The target is the DUF7344 domain-containing protein from Natrinema, and the binder is a minibinder of 94 residues.

Target sequence: MTDQDGAESEDPAPIDSSFTALSDPSRRSLCRYAMRTETERVSSEELVDYVVERAPEPVAADADRQTIALELHHVHLPKLANAGLIEYDRQNDVVHVDRATIADRLERARDTISDLQDA

Starting binder sequence: SETRAEIAAALARIQELAARSGAPTPDEAIREIRRTPEFAELKRLVRRLYREEGLDLSPVESEEDVRRLVTGRLAVLFDEELNDELRDYLRRNQ

A model of the two together, with the target as the first chain:
């Protein structure tokens, strides 16, 4: 075991990773859903349903839904988790949501931008 | 710092561009803004800031990395639905 897993336990500036994670509209949509939900645990299936529901074009084919699910599992959830906005338990297909953490990160990101605008 | 002041000026110009945009959504406005010299300048300034302040350079290592980071900064600024949801959350939890 390395306690240094090490670079992983020492986040780069959390605001920076939040900006990168928030560059994609699907990831911002997921953050909105997470802040709205009443529960702390959400299945990835529930998130796929949400993304499909909000797609700009109707999703009619199972293949299109599967593409959305693959992108969610392999791109979006990992990027949100790496940014510390969620925890993704891939083994159990559960996304752990801490709304207070998401809100705090968004507030701090907005404050960082406001500080730059006042420079 | 001078770099921070230059970033503030670039952001102000980008906000003016966004205000004049006919784009129907923030993401469409951001796509238009990403084609402008103002956006290119903001990318250069942000990368310079990271170097000057000794920050971890991993989020700005490649052109695509800095593009994503700056896009995210603009998205946080311009995405009214995200900002509305944040406001609603904070109101519920005061």
């Amino acid at each position: 075991m390395t306690d240094q897993d090490g670079a992983e336990s020492e986040d780069p500036a959390p605001i920076d990773s939040s900006f990168t994670a928030l560059s994609d509209p699907s990831r911002r949509s997921l953050c909105r859903y997470a802040m709205r939900t009443e529960t702390e645990r959400v299945s990835s299936e529930e998130l796929v349903d949400y993304v499909v529901e909000r797609a700009p074009e109707p999703v009619a084919a199972d293949a299109d839904r599967q593409t959305i699910a693959l992108e969610l599992h392999h791109v979006h959830l990992p990027k949100l988790a790496n940014a510390g906005l969620i925890e993704y338990d891939r083994q159990n297909d559960v996304v752990h949501v801490d709304r207070a953490t998401i809100a705090d990160r968004l507030e701090r990101a907005r404050d960082t931008i406001s500080d730059l605008q006042d420079a | 710092s001078e770099t921070r002041a230059e970033i503030a000026a670039a952001l102000a110009r980008i906000q003016e561009l966004a205000a004049r945009s006919g784009a129907p959504t923030p993401d469409e406005a951001i796509r238009e803004i990403r084609r402008t010299p103002e956006f290119a300048e903001l990318k250069r300034l942000v990368r310079r800031l990271y170097r000057e302040e000794g920050l971890d350079l991993s989020p700005v290592e490649s052109e695509e990395d800095v593009r994503r980071l700056v896009t995210g900064r603009l998205a946080v600024l311009f995405d009214e639905e995200l900002n509305d949801e944040l406001r609603d959350y904070l109101r519920r939890n005061q």

Both the structures and the effects on binding described here are computed from models, and none has been tested in the laboratory.

The first candidate carries the replacement E81K in helix 5 of the binder. In the starting design, which serves as the first working design, Glu81 lies against the target's Arg32 and forms salt bridges with the target's Arg32 and Arg54. Model output for E81K: severely impaired binding to the target. The variant yields no reliably placed complex, so its new contacts cannot be described. A likely reason is charge: lysine would set a positive group against two arginines that glutamate had neutralized. The working design stays as it is.

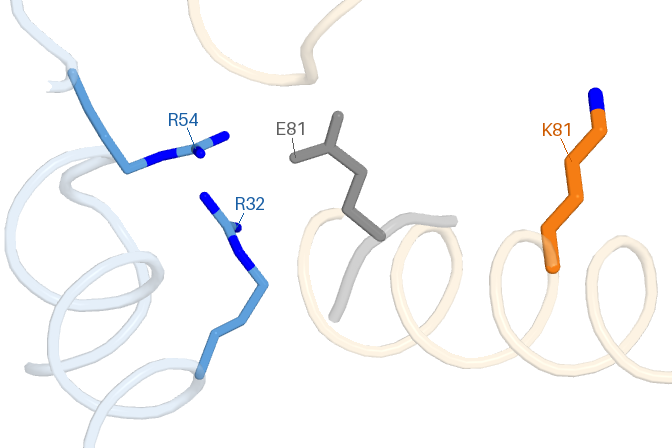
Close-up of E81K, with the old side chain in gray, the new one in orange and the target's Arg32 and Arg54 in blue. Throughout, dashed lines are the polar contacts of just the one model drawn; the text goes by what most predictions agree on, which may be fewer bonds.

The next candidate is L90K, also in helix 5, where Leu90 rests against the target's Glu107. The effect of L90K on binding, judged against the working design, is predicted to be about neutral. Lys90 keeps the contact with Glu107 and adds a salt bridge to it. The gain in charge pairing may be offset by the loss of a nonpolar side chain. The replacement is not carried forward.

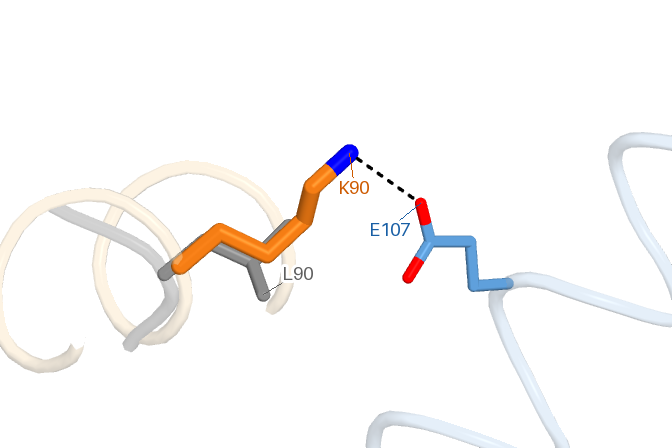
Close-up of L90K, with the target's Glu107.

A5S changes helix 1, where Ala5 makes only marginal contact with the target's Ala119. Were the binder to take on A5S, the expected result would be essentially no change in binding. Ser5 has the same slight contact with Ala119, and a small polar group at this fringe position probably has little to act on. The working design is retained.

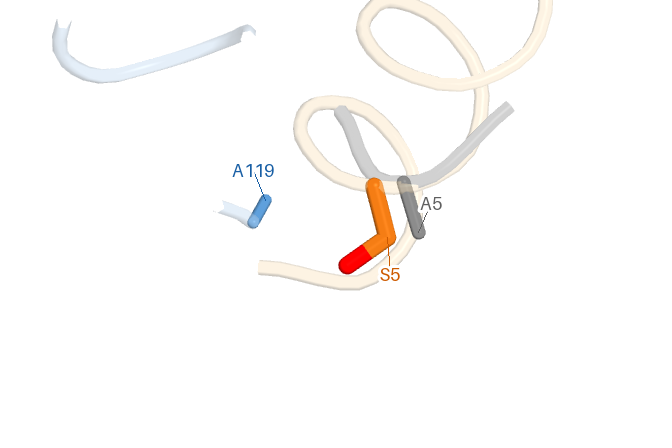
Close-up of A5S, with the target's Ala119.

V76A falls in helix 4. Val76 sits against the target's Phe19, Ala109, Arg110 and Ile113, while its backbone hydrogen-bonds to Arg110. The interaction made by the V76A variant is predicted to lose a great deal of strength against the working design. The model gives no dependable placement for the variant, so what replaces these contacts is unknown. The smaller alanine side chain probably offers too little nonpolar surface to this cluster. Val76 is kept.

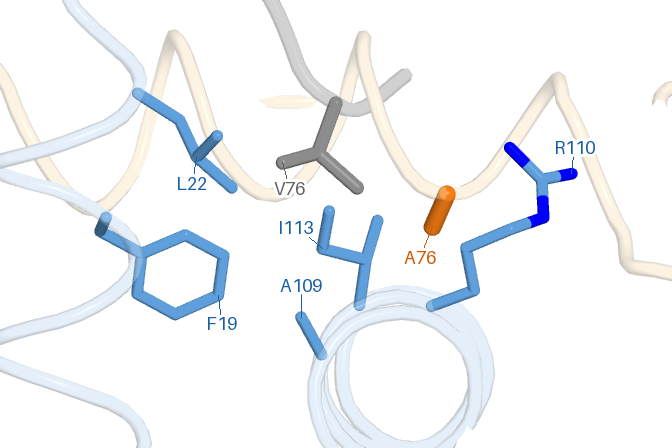
Close-up of V76A, with the target's Phe19, Leu22, Ala109, Arg110 and Ile113.

R92Q lies near the end of helix 5, where the side chain of Arg92 hydrogen-bonds to the backbone of the target's Met35. In the R92Q variant, the binder's hold on the target is predicted to be about unchanged. Gln92 loses that bond and only grazes the target's Arg99. Nearby, Leu82 gains contact with Cys31 and Tyr89 with Met35, while Glu85 loses Met35 and Leu86 loses Glu107. These small exchanges may cancel out. The working design still has Arg92.

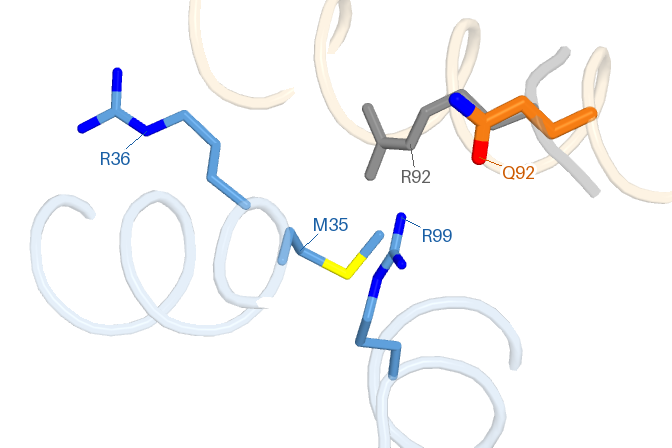
Close-up of R92Q, with the target's Met35, Arg36 and Arg99.

D79I alters the loop before helix 5. Asp79 touches the target's Arg28 and forms salt bridges with both Arg28 and Arg32. Taken alone, the D79I variant is expected to bind the target far less tightly than the working design. Again the model offers no trustworthy placement to inspect. Isoleucine carries no charge and cannot pair with the two arginines, which is the probable cause. Asp79 remains.

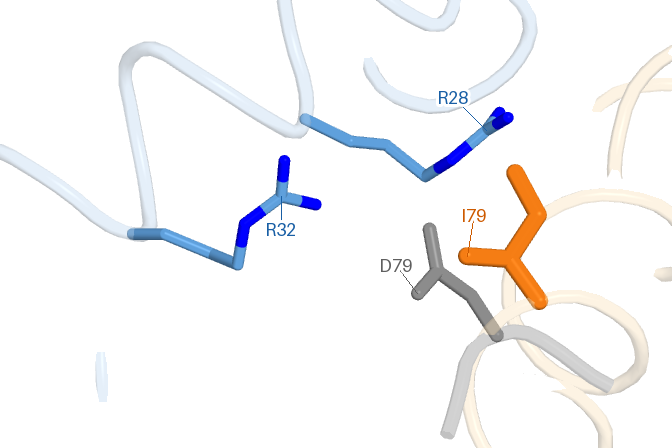
Close-up of D79I, with the target's Arg28 and Arg32.

D56F is in a loop where Asp56 has no lasting contact with the target. Model output for D56F: predicted binding to the target roughly unaltered. Phe56 makes only a glancing contact with the target's Ala13. Elsewhere Leu86 gains Met35, while Gln15 loses its hydrogen bond to Gln117, Pro59 its contact with Asp16, and Val76 its contact with Phe19. The large aromatic ring seems to find little surface to cover here. The replacement is not adopted.

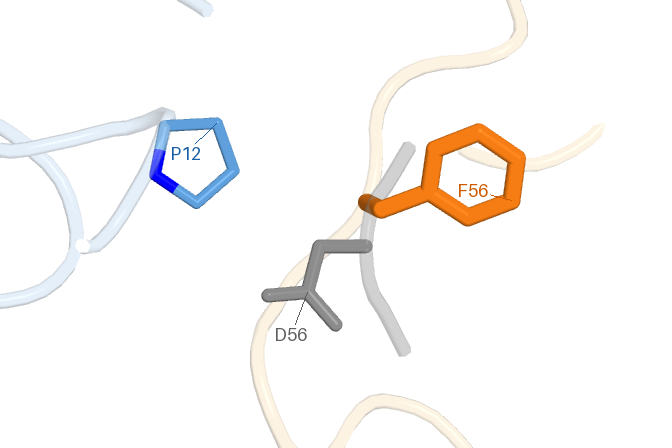
Close-up of D56F, with the target's Pro12.

R68E reverses a charge in helix 4, where Arg68 lies against the target's Thr20. The effect of R68E on binding, judged against the working design, is predicted to be an improvement. Glu68 forms a hydrogen bond with the target's Ser23, although Gln15 loses its bond to Gln117 and Tyr89 its contact with Ala100. The new polar partner may account for the gain. R68E is carried forward, and the working design now has Glu68.

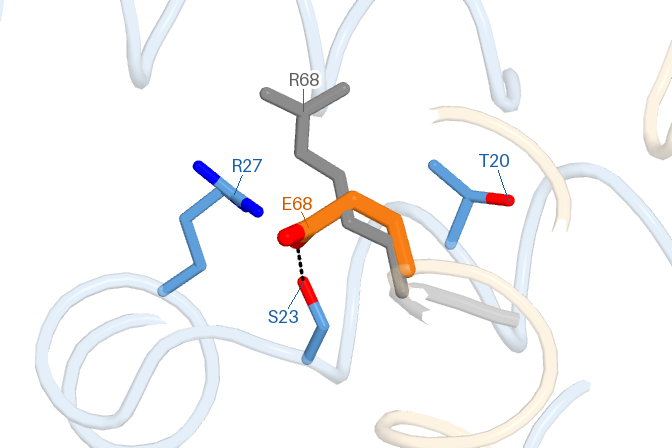
Close-up of R68E, with the target's Thr20, Ser23 and Arg27.

D56N returns to the loop position where Asp56 has no steady partner on the target. Were the binder to take on D56N, the predicted result would be little or no change in binding. Asn56 has no steady contact either, so removing the charge probably alters nothing that the target senses. The working design keeps Asp56.

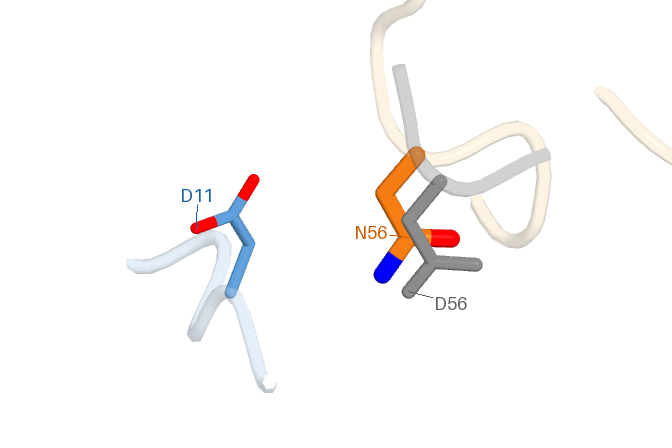
Close-up of D56N, with the target's Asp11.

L86A shortens a side chain in helix 5. Leu86 sits against the target's Met35, Ala103, Leu106 and Glu107. The interaction made by the L86A variant is predicted to keep about the strength of the working design. Ala86 still reaches Met35, Ala103 and Leu106 but not Glu107. Gln15 regains its bond to Gln117 and Tyr89 its contact with Ala100, while Arg92 loses its bond to the backbone of Met35 and Arg87 comes near the like-charged Arg110. Most of the nonpolar contact survives the trimming, which may be why little changes. Leu86 stays.

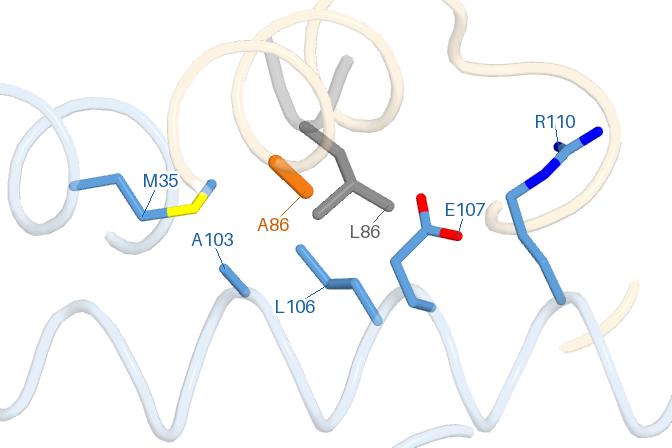
Close-up of L86A, with the target's Met35, Ala103, Leu106, Glu107 and Arg110.

D27Q is in helix 2, where Asp27 touches the target's Pro25 and forms a salt bridge with Arg28. In the D27Q variant, the binder's hold on the target is predicted to be nearly unchanged. Gln27 retains Pro25 but gives up the salt bridge, and Gln15 bonds to Gln117 again. The charge at position 27 therefore appears dispensable in the model, perhaps because the contact with Pro25 persists. Asp27 is kept.

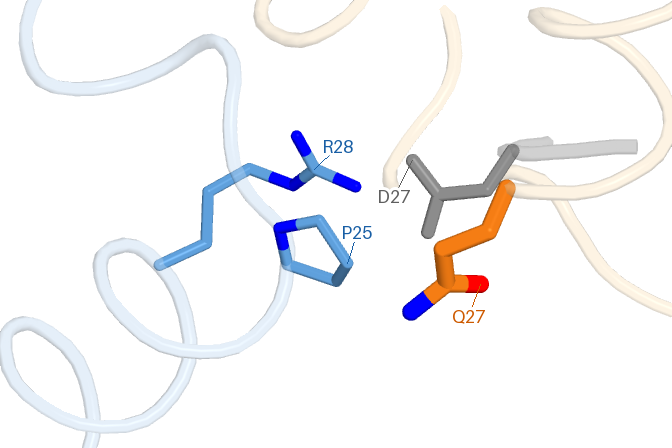
Close-up of D27Q, with the target's Pro25 and Arg28.

L82K places a charge in helix 5, where Leu82 rests on the target's Arg28, Arg32 and Leu106. Taken alone, the L82K variant is expected to bind the target far less tightly than the working design. No reliable complex emerges, so the new contacts are unknown. Lysine would bring a positive charge close to two arginines and give up nonpolar contact with Leu106, either of which could be harmful. The working design retains Leu82.

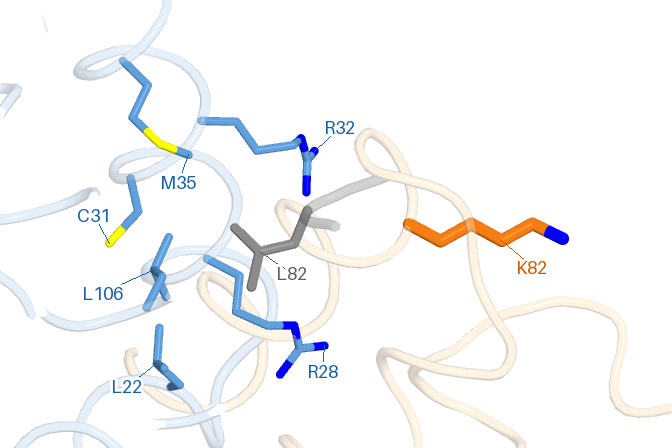
Close-up of L82K, with the target's Leu22, Arg28, Cys31, Arg32, Met35 and Leu106.

Y89F removes a hydroxyl group in helix 5. In the working design Tyr89 touches the target's Met35, Arg99 and Ala103; the side-chain hydrogen bond to the backbone of Ala100 seen in the starting design is absent. Model output for Y89F: improved predicted binding to the target. Phe89 keeps the same three contacts, while Ala8 gains contact with Gln117 and Gln15 bonds to it. The ring does the same work without a hydroxyl that lacks a partner, a plausible source of the gain. Y89F is carried forward alongside Glu68.

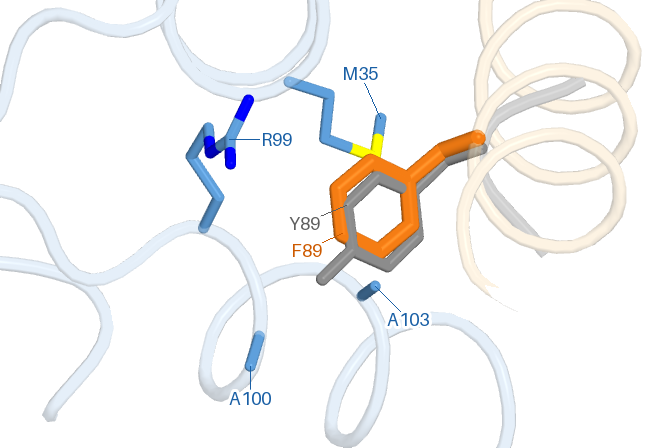
Close-up of Y89F, with the target's Met35, Arg99, Ala100 and Ala103.

L82F revisits helix 5, where Leu82 now touches the target's Arg28 and Leu106. The effect of L82F on binding, judged against the working design, is predicted to be a reduction. Phe82 reaches Leu22, Arg28, Cys31, Arg32 and Met35 but leaves Leu106. Glu85 gains a salt bridge with Arg32, Phe89 touches Ile102 and Leu90 touches Ala103, whereas Ala8 and Gln15 lose Gln117 and Val76 loses Ala109. The contacts alone do not explain the result, since the larger ring touches more of the target. Leu82 stays.

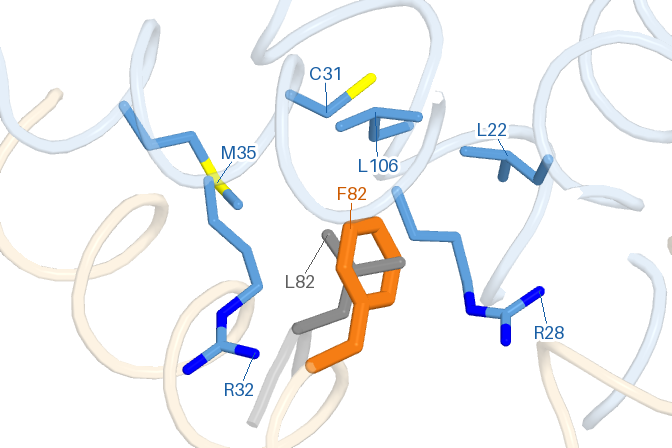
Close-up of L82F, with the target's Leu22, Arg28, Cys31, Arg32, Met35 and Leu106.

A5R puts a long, charged side chain in helix 1, where Ala5 makes slight contact with the target's Ala119. Were the binder to take on A5R, the expected result would be about the same binding. Arg5 likewise makes only slight contact with Ala119, so its added length and charge seem to find no useful partner. The working design keeps Ala5.

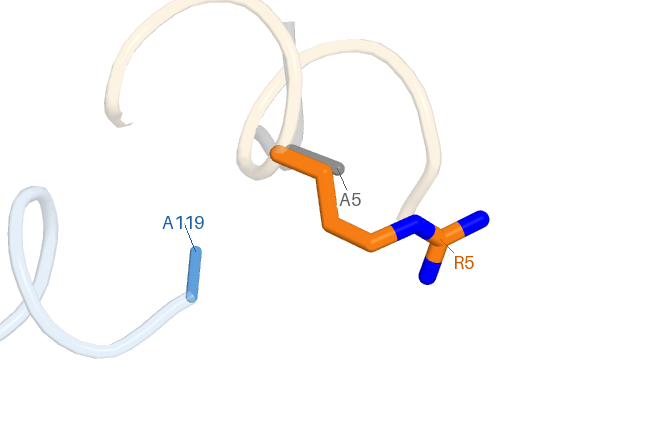
Close-up of A5R, with the target's Ala119.

R73Y exchanges a charged side chain for an aromatic one in helix 4. Arg73 lies against the target's Phe19 and Ile113. The interaction made by the R73Y variant is predicted to gain strength over the working design. Tyr73 keeps both contacts and adds Leu116, which Leu11 now also touches and Arg4 no longer does. Glu68 trades its bond to Ser23 for contact with Thr20 and a salt bridge with Lys79. An aromatic ring probably suits these nonpolar neighbors better than a charge, though the other shifts may contribute. R73Y joins Glu68 and Phe89 in the working design.

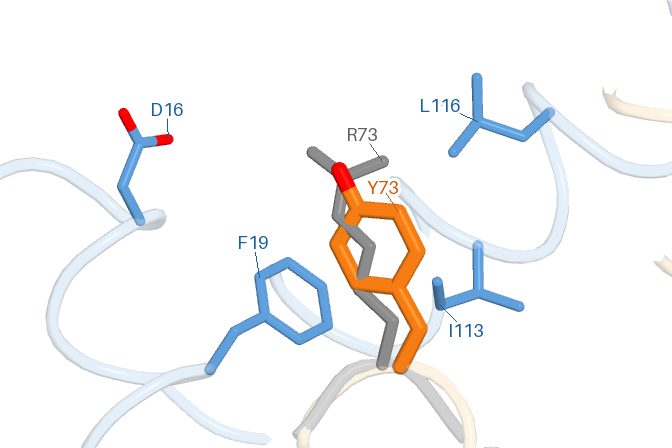
Close-up of R73Y, with the target's Asp16, Phe19, Ile113 and Leu116.

A75G also falls in helix 4, where Ala75 touches the target's Arg28. In the A75G variant, the binder's hold on the target is predicted to be much the same. Gly75 makes faint contact with Leu22 and Arg28. Leu82 gains Arg32, and Glu68 returns to its bond with Ser23, losing Thr20 and the salt bridge with Lys79. The methyl group removed is small, so its direct contribution may be small too. Ala75 is retained.

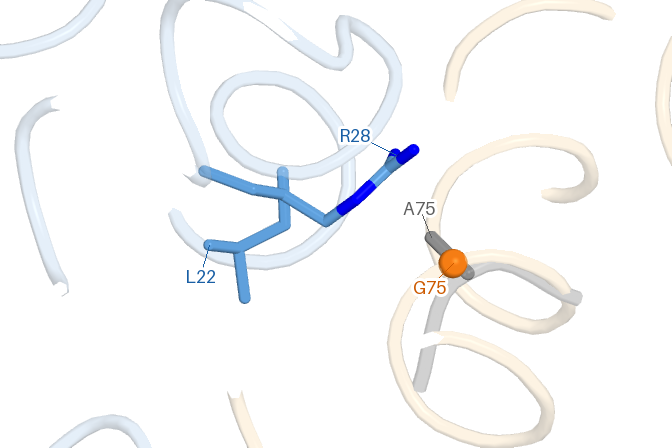
Close-up of A75G, with the target's Leu22 and Arg28.

P59A changes the loop residue Pro59, which sits against the target's Asp16. Taken alone, the P59A variant may well bind the target about as tightly as the working design, according to the prediction. Ala59 keeps the contact with Asp16, but Tyr50 loses its hydrogen bond to that residue and Asp56 comes near its like charge. A small nonpolar side chain seems enough for the direct contact. Pro59 is kept.

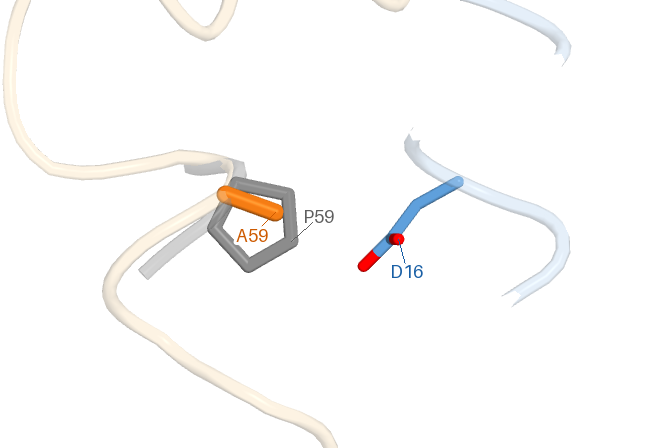
Close-up of P59A, with the target's Asp16.

The best design overall is therefore the starting binder with R68E, Y89F and R73Y, and its predicted binding is far better than that of the start.

Final binder sequence: SETRAEIAAALARIQELAARSGAPTPDEAIREIRRTPEFAELKRLVRRLYREEGLDLSPVESEEDVRELVTGYLAVLFDEELNDELRDFLRRNQ

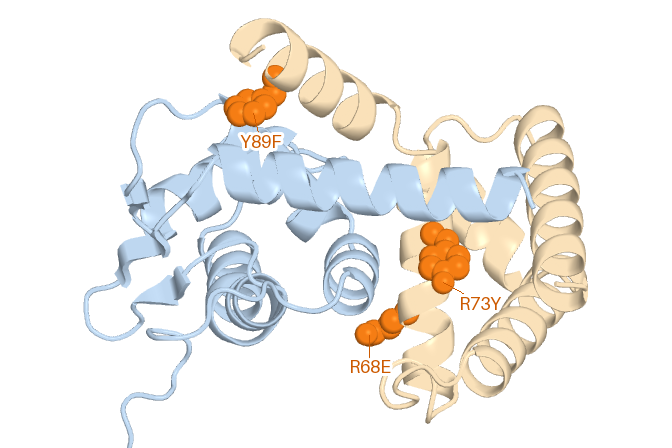
The whole final complex, with the target in pale blue, the binder in pale orange and the side chains that differ from the start as orange spheres.

For this target, the predictions favor a binder that meets the positive patch around Arg28 and Arg32 with acid. Asp79 and Glu81 fill that role, and neither isoleucine at 79 nor lysine at 81 is tolerated in the model. Asp27 also pairs with Arg28, but its charge appears dispensable. Between these charges, position 82 favors leucine: lysine is predicted to be very harmful and phenylalanine harmful, the latter for reasons the contacts leave open.

The nonpolar surface formed by Phe19, Ile113 and Leu116 favors valine at position 76, where alanine is too small, and tyrosine over arginine at position 73. Position 89 calls for an aromatic ring beside Met35, Arg99 and Ala103, with phenylalanine preferred to tyrosine. At position 68, glutamate is favored over arginine, with Ser23, Thr20 and Lys79 as its shifting partners.

Other positions leave more freedom. The replacements tried at 5, 56, 59, 75, 86, 90 and 92 change little in the predictions, so they are poor places to look for large gains with similar changes. What the predictions advise against most strongly is placing a positive charge at 81 or 82, removing the acid at 79, or trimming the side chain at 76.